Engineer: The target is acyl carrier protein from Actinomycetes: MPVQEQDISRIWADIIGIPEADIHTNFFDLGGHSLQLMEVVARLNEQLGIDVDVLALMEYPTVAEFTSHWNERDQA

The starting nanobody, numbered sequentially along its chain, is: QVQLVESGGGLVQAGGSLRLSCAASGYDFRILIMGWFRQAPGKEREGVAAMERLSDEPLYADSVKGRFTISRDKGKNTVYLQMDSLKPEDTATYYCAALVLRRSSRSTLQWGQGTQVTVSS

Modelled complex:
């Protein structure tokens, strides 16, 4: 199932503790750290049902890049 | 395959201490990050503390800084959580968690079965 940028951005913002997660800003530049990255993975699995490879999050470290990568992966 | 085994949970009075341990075992794996999450009834699972493979700087949730200390045994794929000055709010099931890389190059988040920590007043 495709995911929406807004859903991912909301999860990142909530975990990092910021009002908005700009979809073009790197997770770590938003103020995230590795414990919060693990929280993101856990929440994406639980709330959106997506089985996330954390190395993909490191390679595509913005909401926009990750969302595009995930949605293209499903279409292939 | 990898298994995470927790121990050290229990019932303790407020202000007391507990020490949790978690050992990873298996084959053909490398741990990138290892740490602890917790979940109280009716709440979402939250991160507590973690250590990255290549860093000696631990990471903590704000709610536990100064009270909890994560440490590891570098030779044994084992992490410990020393929990001091415990409060009733710390009552939860504590899960060991590890971000694991395998030869297939897919990283996965692995979980232990959890250990109960109950802090009474």
């Amino acid at each position: 199932m495709p995911v929406q940028e807004q859903d991912i951005s909301r999860i990142w913002a909530d975990i990092i503790g910021i009002p908005e997660a700009d979809i073009h800003t790197n997770f770590f530049d938003l103020g995230g750290h590795s414990l919060q990255l693990m929280e993101v993975v856990a929440r994406l699995n639980e709330q959106l049902g997506i089985d996330v490879d954390v190395l993909a999050l490191m390679e595509y470290p913005t909401v926009a890049e990750f969302t595009s990568h995930w949605n293209e992966r499903d279409q292939a | 395959q990898v298994q995470l085994v927790e121990s050290g949970g229990g019932l303790v009075q407020a202000g007391g201490s507990l020490r949790l341990s978690c050992a990873a075992s298996g084959y053909d794996f490398r741990i990138l990050i290892m740490g602890w999450f917790r979940q109280a009834p009716g709440k979402e699972r939250e991160g507590v503390a973690a250590m990255e493979r290549l860093s000696d700087e631990p990471l903590y949730a704000d709610s536990v800084k100064g009270r909890f200390t994560i440490s590891r045994d570098k030779g044994k794929n084992t992490v410990y959580l020393q929990m001091d000055s415990l409060k009733p709010e710390d009552t939860a099931t504590y899960y060991c968690a590890a971000l694991v890389l395998r030869r297939s190059s897919r990283s996965t988040l692995q979980w232990g079965q959890g250990t109960q920590v109950t802090v009474s007043s």

Analyst: Every structure and every effect on binding here comes from computation, not experiment.

Engineer: The first trial is S107A, in CDR3. Is the binder predicted to be worse than the starting design?

Analyst: No, it is predicted to bind better, and becomes the baseline. The binder's Ser107 hydrogen-bonds to the target's Asp53 and to the Leu55 backbone. Ala107 still rests against Leu55 and uses its own backbone to bond with Asp53 and Val54. The hydroxyl seems dispensable when the main chain can do the bonding.

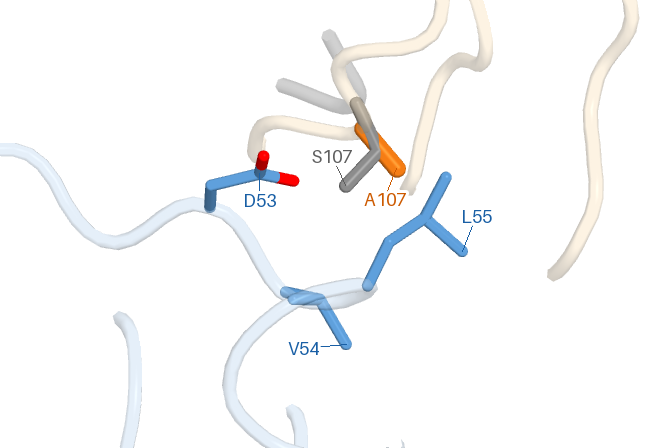
S107A beside the target's Asp53, Val54 and Leu55, with the old side chain gray, the new one orange and target residues blue. The close-ups each come from a single predicted structure, whose polar contacts are dashed; only those that persist from model to model count as bonds in the text.

Engineer: Is T108V/L109V, in CDR3, a predicted gain, loss or neutral?

Analyst: A large predicted loss. Position 108 only grazes the target before and after. Val109 keeps leucine's contacts with the target's helical Val41 and Ala42 and adds Met38, but the binder's Trp111 loses Ala42. The shorter side chain may reseat the loop, though neither swap is isolated.

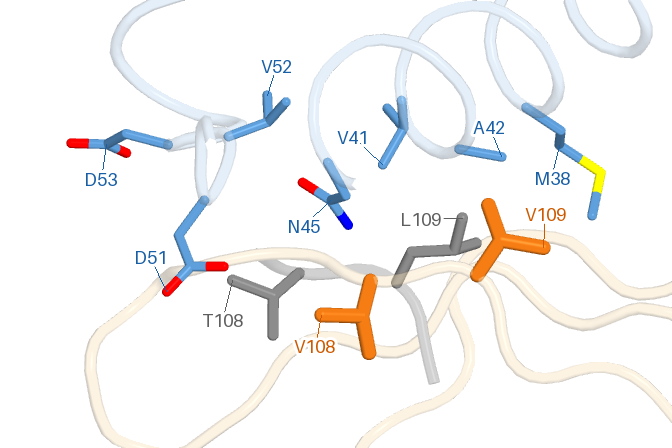
T108V/L109V with the target's Met38, Val41, Ala42, Asn45 and Asp51 to Asp53.

Engineer: Is R102F/S105M, also in CDR3, expected to bind worse than the baseline?

Analyst: No, it is expected to bind better, and both swaps carry forward. Neither residue at 102 holds a steady target contact, and both residues at 105 merely brush the target's Asp53 and Leu55. The contacts don't explain the gain.

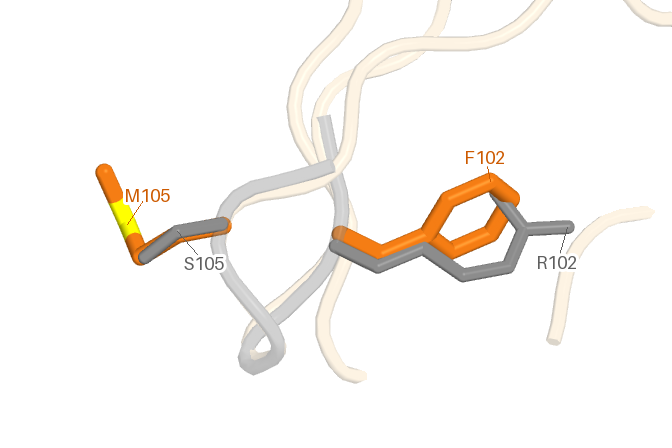
R102F/S105M, with no target residue close enough to draw.

Engineer: What does A50M, in CDR2, do to predicted target engagement?

Analyst: Probably much weaker engagement. The binder's Ala50 sits against the target's Leu35, and methionine reaches Met38 as well. Elsewhere, the binder's Glu44 gains a hydrogen bond to the target's Gln47, while its Arg106 nears the like-charged target Arg73. I infer that the extra bulk shifts a close fit.

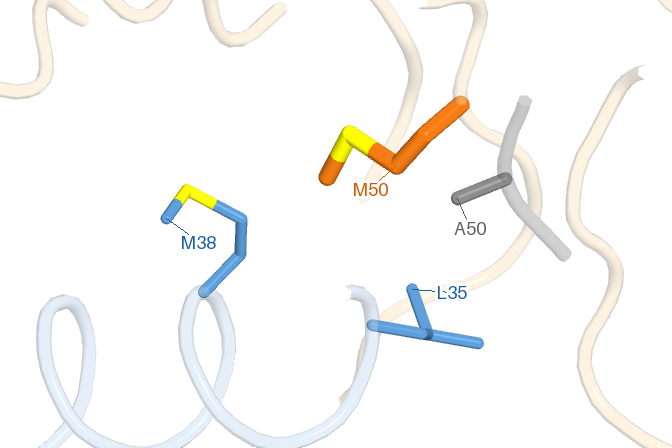
A50M with the target's Leu35 and Met38.

Engineer: A97L/T108N, in CDR3, would impair recognition. True?

Analyst: True, recognition is predicted to suffer greatly. In the baseline, the binder's Ala97 skims the target's Met38 and its Thr108 leans on Asp51. The variant has no reliable modelled placement. Leucine might crowd the helix, but either swap could be responsible.

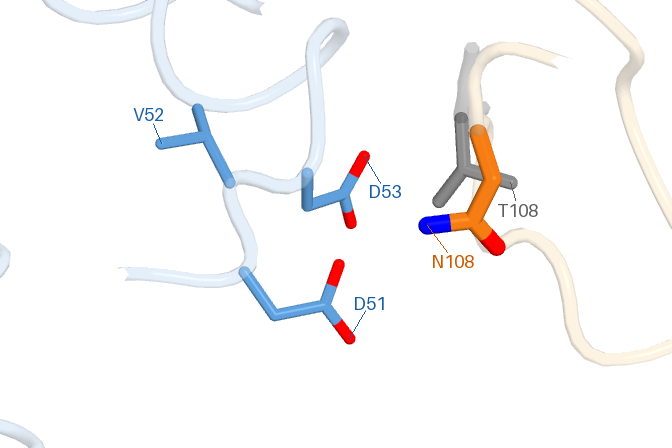
T108N with the target's Asp51, Val52 and Asp53.

Engineer: Does L99I, in CDR3, make a worse binder than the baseline?

Analyst: No, predicted binding improves, and this becomes the baseline. The binder's Leu99 touches the target's Val54, whereas Ile99 touches both Val54 and Met38. Branching nearer the backbone seems to let a side chain of the same size bridge these two hydrophobic residues.

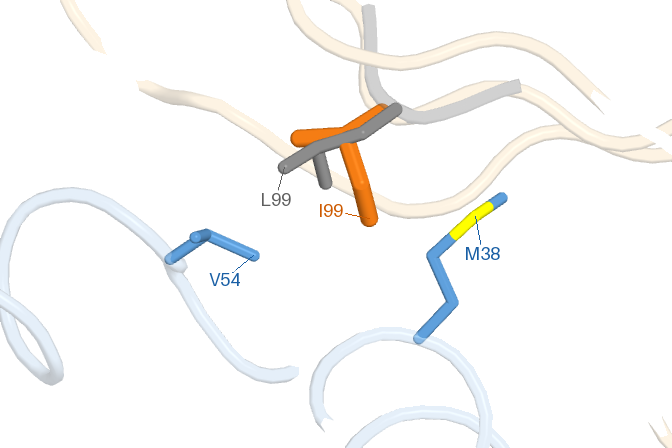
L99I with the target's Met38 and Val54.

Engineer: How would you label L109R: gain, loss or neutral?

Analyst: A large predicted loss. The binder's Leu109 lies against the target's Val41 and Ala42, and with arginine the complex cannot be placed confidently. A long, charged side chain probably suits that nonpolar patch poorly.

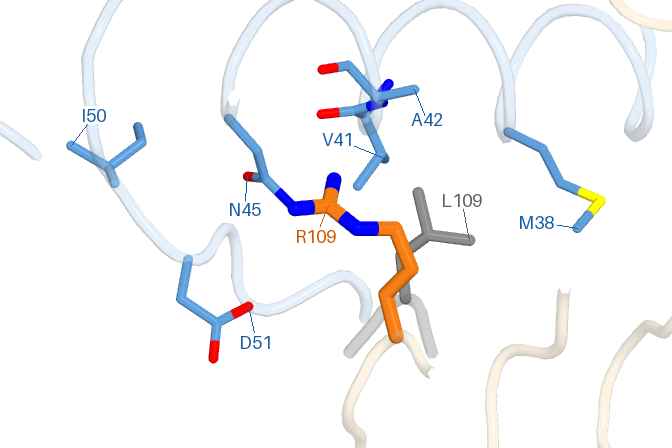
L109R laid onto the baseline's pose, with the target's Met38, Val41, Ala42, Asn45, Ile50 and Asp51.

Engineer: Is the A107F variant worse at binding the target?

Analyst: Yes, it is predicted to be far worse. The binder's Ala107 lies close enough for backbone bonds to the target's Asp53 and Val54, while the phenylalanine variant finds no dependable binding position. The ring likely needs more room than that approach allows.

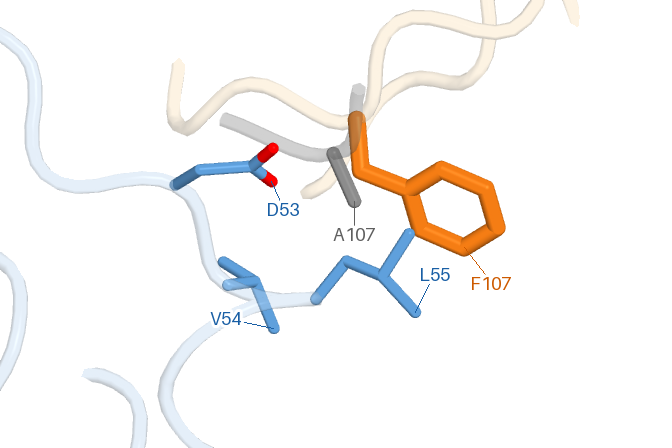
A107F with the target's Asp53, Val54 and Leu55.

Engineer: What follows for engagement from A107S, which restores the serine?

Analyst: Probably weaker engagement. Ser107 keeps alanine's backbone bonds and its contact with the target's Leu55. However, the binder's Arg106 loses its hold on the target's Asp51 and Asp53, and its Thr108 leaves Asp51. Even a hydroxyl may be enough to unsettle the neighboring residues.

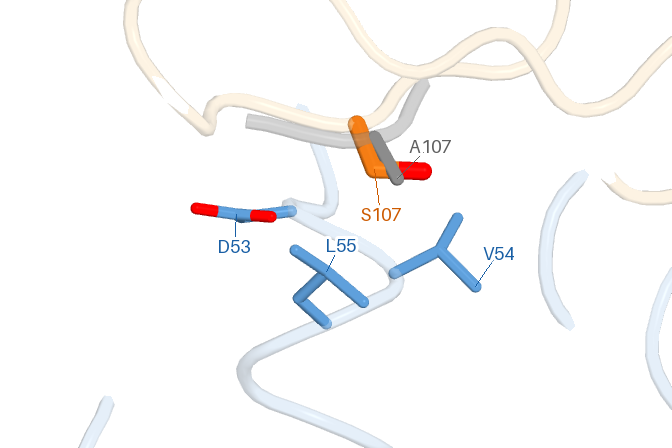
A107S with the target's Asp53, Val54 and Leu55.

Engineer: I99R would impair recognition of the target. True?

Analyst: True, the predicted impairment is severe. The binder's Ile99 spans the target's Met38 and Val54, and arginine leaves no trustworthy model of the complex. Burying a charge between those hydrophobic side chains is presumably costly.

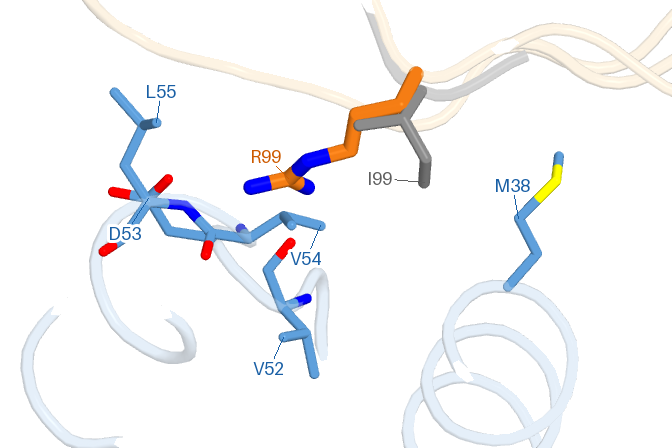
I99R laid onto the baseline's pose, with the target's Met38 and Val52 to Leu55.

Engineer: Is the binder worse than the baseline after L109W?

Analyst: Yes, it is predicted to bind far worse. Leucine's fit against the target's Val41 and Ala42 gives way to an uncertain placement. Tryptophan is hydrophobic too, so size or shape is the likely problem.

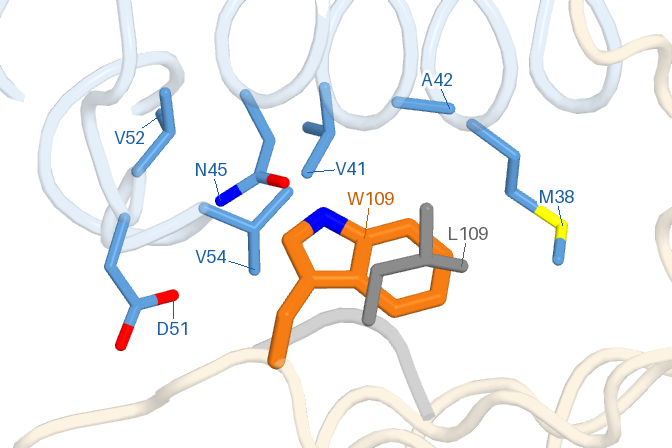
L109W with the target's Met38, Val41, Ala42, Asn45, Asp51, Val52 and Val54.

Engineer: Does I99E/A107I count as a gain, a loss or neutral?

Analyst: A large predicted loss. Glu99 still touches the target's Met38 and Val54, but brings a charge to them. Ile107 contacts the target's Val54 and Leu55 without alanine's backbone bonds. The binder's Leu59, Leu101 and Arg106 also lose contacts with the target's His33, Leu55 and Asp51, respectively. Both swaps plausibly hurt, and their shares can't be separated.

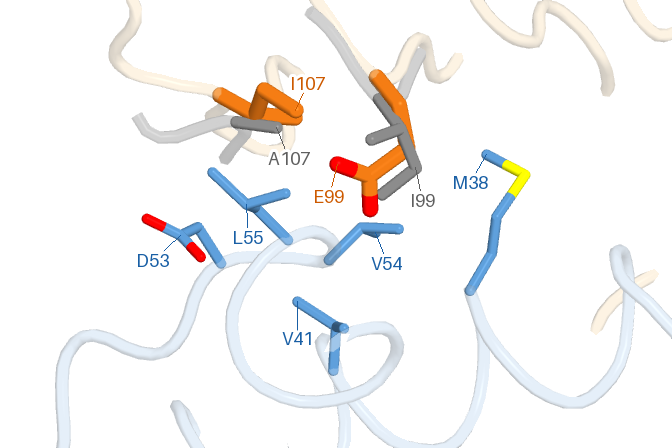
I99E/A107I with the target's Met38, Val41, Asp53, Val54 and Leu55.

Engineer: Is A107Y worse than the baseline?

Analyst: Yes, far worse in the prediction. Tyr107 still touches the target's Leu55, but both backbone bonds disappear. The binder's Leu101, Arg106 and Thr108 lose their packing against the target's Leu55, Asp53 and Asp51. This fits the idea that bulk at 107 pries CDR3 away.

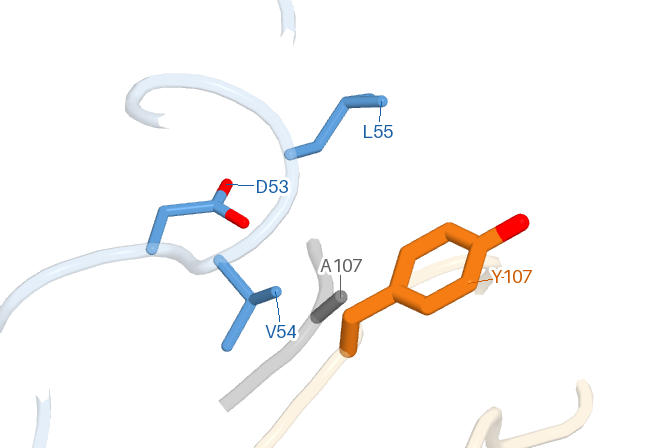
A107Y with the target's Asp53, Val54 and Leu55.

Engineer: What consequence do you expect from L109A?

Analyst: Probably much weaker engagement, with no convincing bound arrangement. Alanine is likely too short to cover the target's Val41 and Ala42 as leucine does, so this site seems to need filling without overfilling.

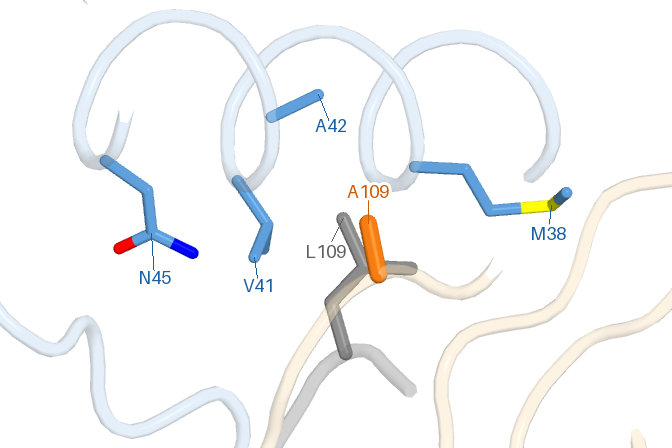
L109A with the target's Met38, Val41, Ala42 and Asn45.

Engineer: I33G, in CDR1, would impair recognition. True?

Analyst: True, and by a wide predicted margin. The binder's Ile33 presses on the target's Met38, while glycine makes no lasting contact. The binder's Leu101 also slips off the target's Leu55. A new salt bridge from the binder's Arg45 to the target's Glu46 apparently can't replace that hydrophobic packing.

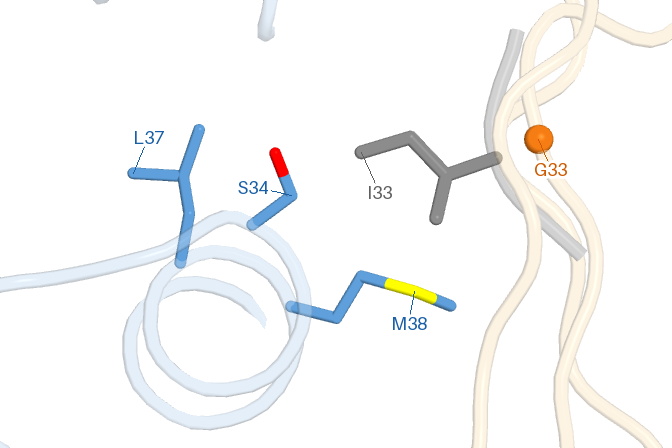
I33G with the target's Ser34, Leu37 and Met38.

Engineer: Does E52N/L101I, in CDR2 and CDR3, leave a worse binder?

Analyst: Yes, it is predicted to bind worse. Asn52 keeps glutamate's hydrogen bond to the target's Ser34 but not its packing, and Ile101 only brushes the target's Leu55, where leucine sat firmly. The binder's Glu44 loses its salt bridge to the target's Arg43. New contacts from the binder's Leu32 and Ile33 to the target's Met58 and Ser34 don't seem to compensate. Either swap could account for the drop.

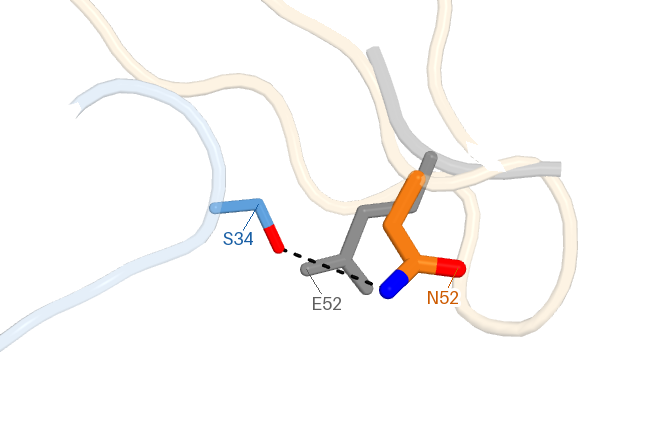
E52N with the target's Ser34.

Engineer: And E52T/L109F: gain, loss or neutral?

Analyst: A large predicted loss, with no reliable docking. Threonine may not reach the target's Ser34 as glutamate does, and phenylalanine may be too bulky for the target's Val41 and Ala42. The latter would echo the tryptophan result, but this pair doesn't isolate it.

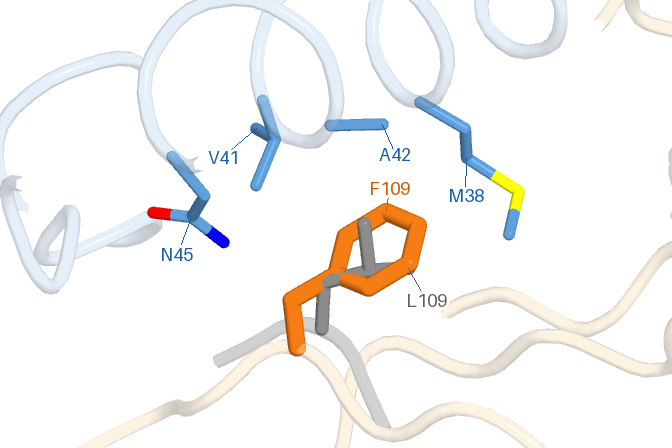
L109F with the target's Met38, Val41, Ala42 and Asn45.

Engineer: Which design comes out best overall?

Analyst: The one carrying L99I/R102F/S105M/S107A, which has a confidently modelled interface and is predicted to bind far better than the start: QVQLVESGGGLVQAGGSLRLSCAASGYDFRILIMGWFRQAPGKEREGVAAMERLSDEPLYADSVKGRFTISRDKGKNTVYLQMDSLKPEDTATYYCAAIVLFRSMRATLQWGQGTQVTVSS

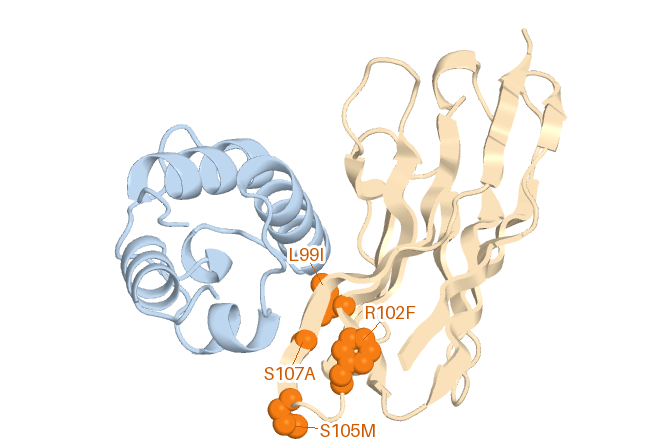
The whole final complex, with the target pale blue, the binder pale orange and side chains that differ from the start as orange spheres.

Engineer: So what does this target want from a binder?

Analyst: The predictions favor closely fitted hydrophobic side chains over the target's Leu35, Met38, Val41, Ala42, Val54 and Leu55. On the binder, that means isoleucine at 33 and 99 against Met38, with Ile99 also reaching Val54, and leucine at 109 on Val41 and Ala42. Alanine is favored at 50, against Leu35, and at 107, where the binder's backbone bonds to the target's Asp53 and Val54. Phe102 and Met105 help as a pair, for unclear reasons.

The best model also keeps the binder's Phe37, Leu59, Leu101 and Trp111 packed against the target. Polar links run from the binder's Glu44, Gly47, Glu52 and Arg106 to the target's Arg43, Glu39, Ser34 and Asp51, respectively, though none is tested alone.

The predictions argue against bulk at 50 or 107, charge at 99 or 109, stripping the side chain from 33, and going much smaller or larger than leucine at 109. An added contact is no guarantee of a gain, especially when neighboring residues lose theirs.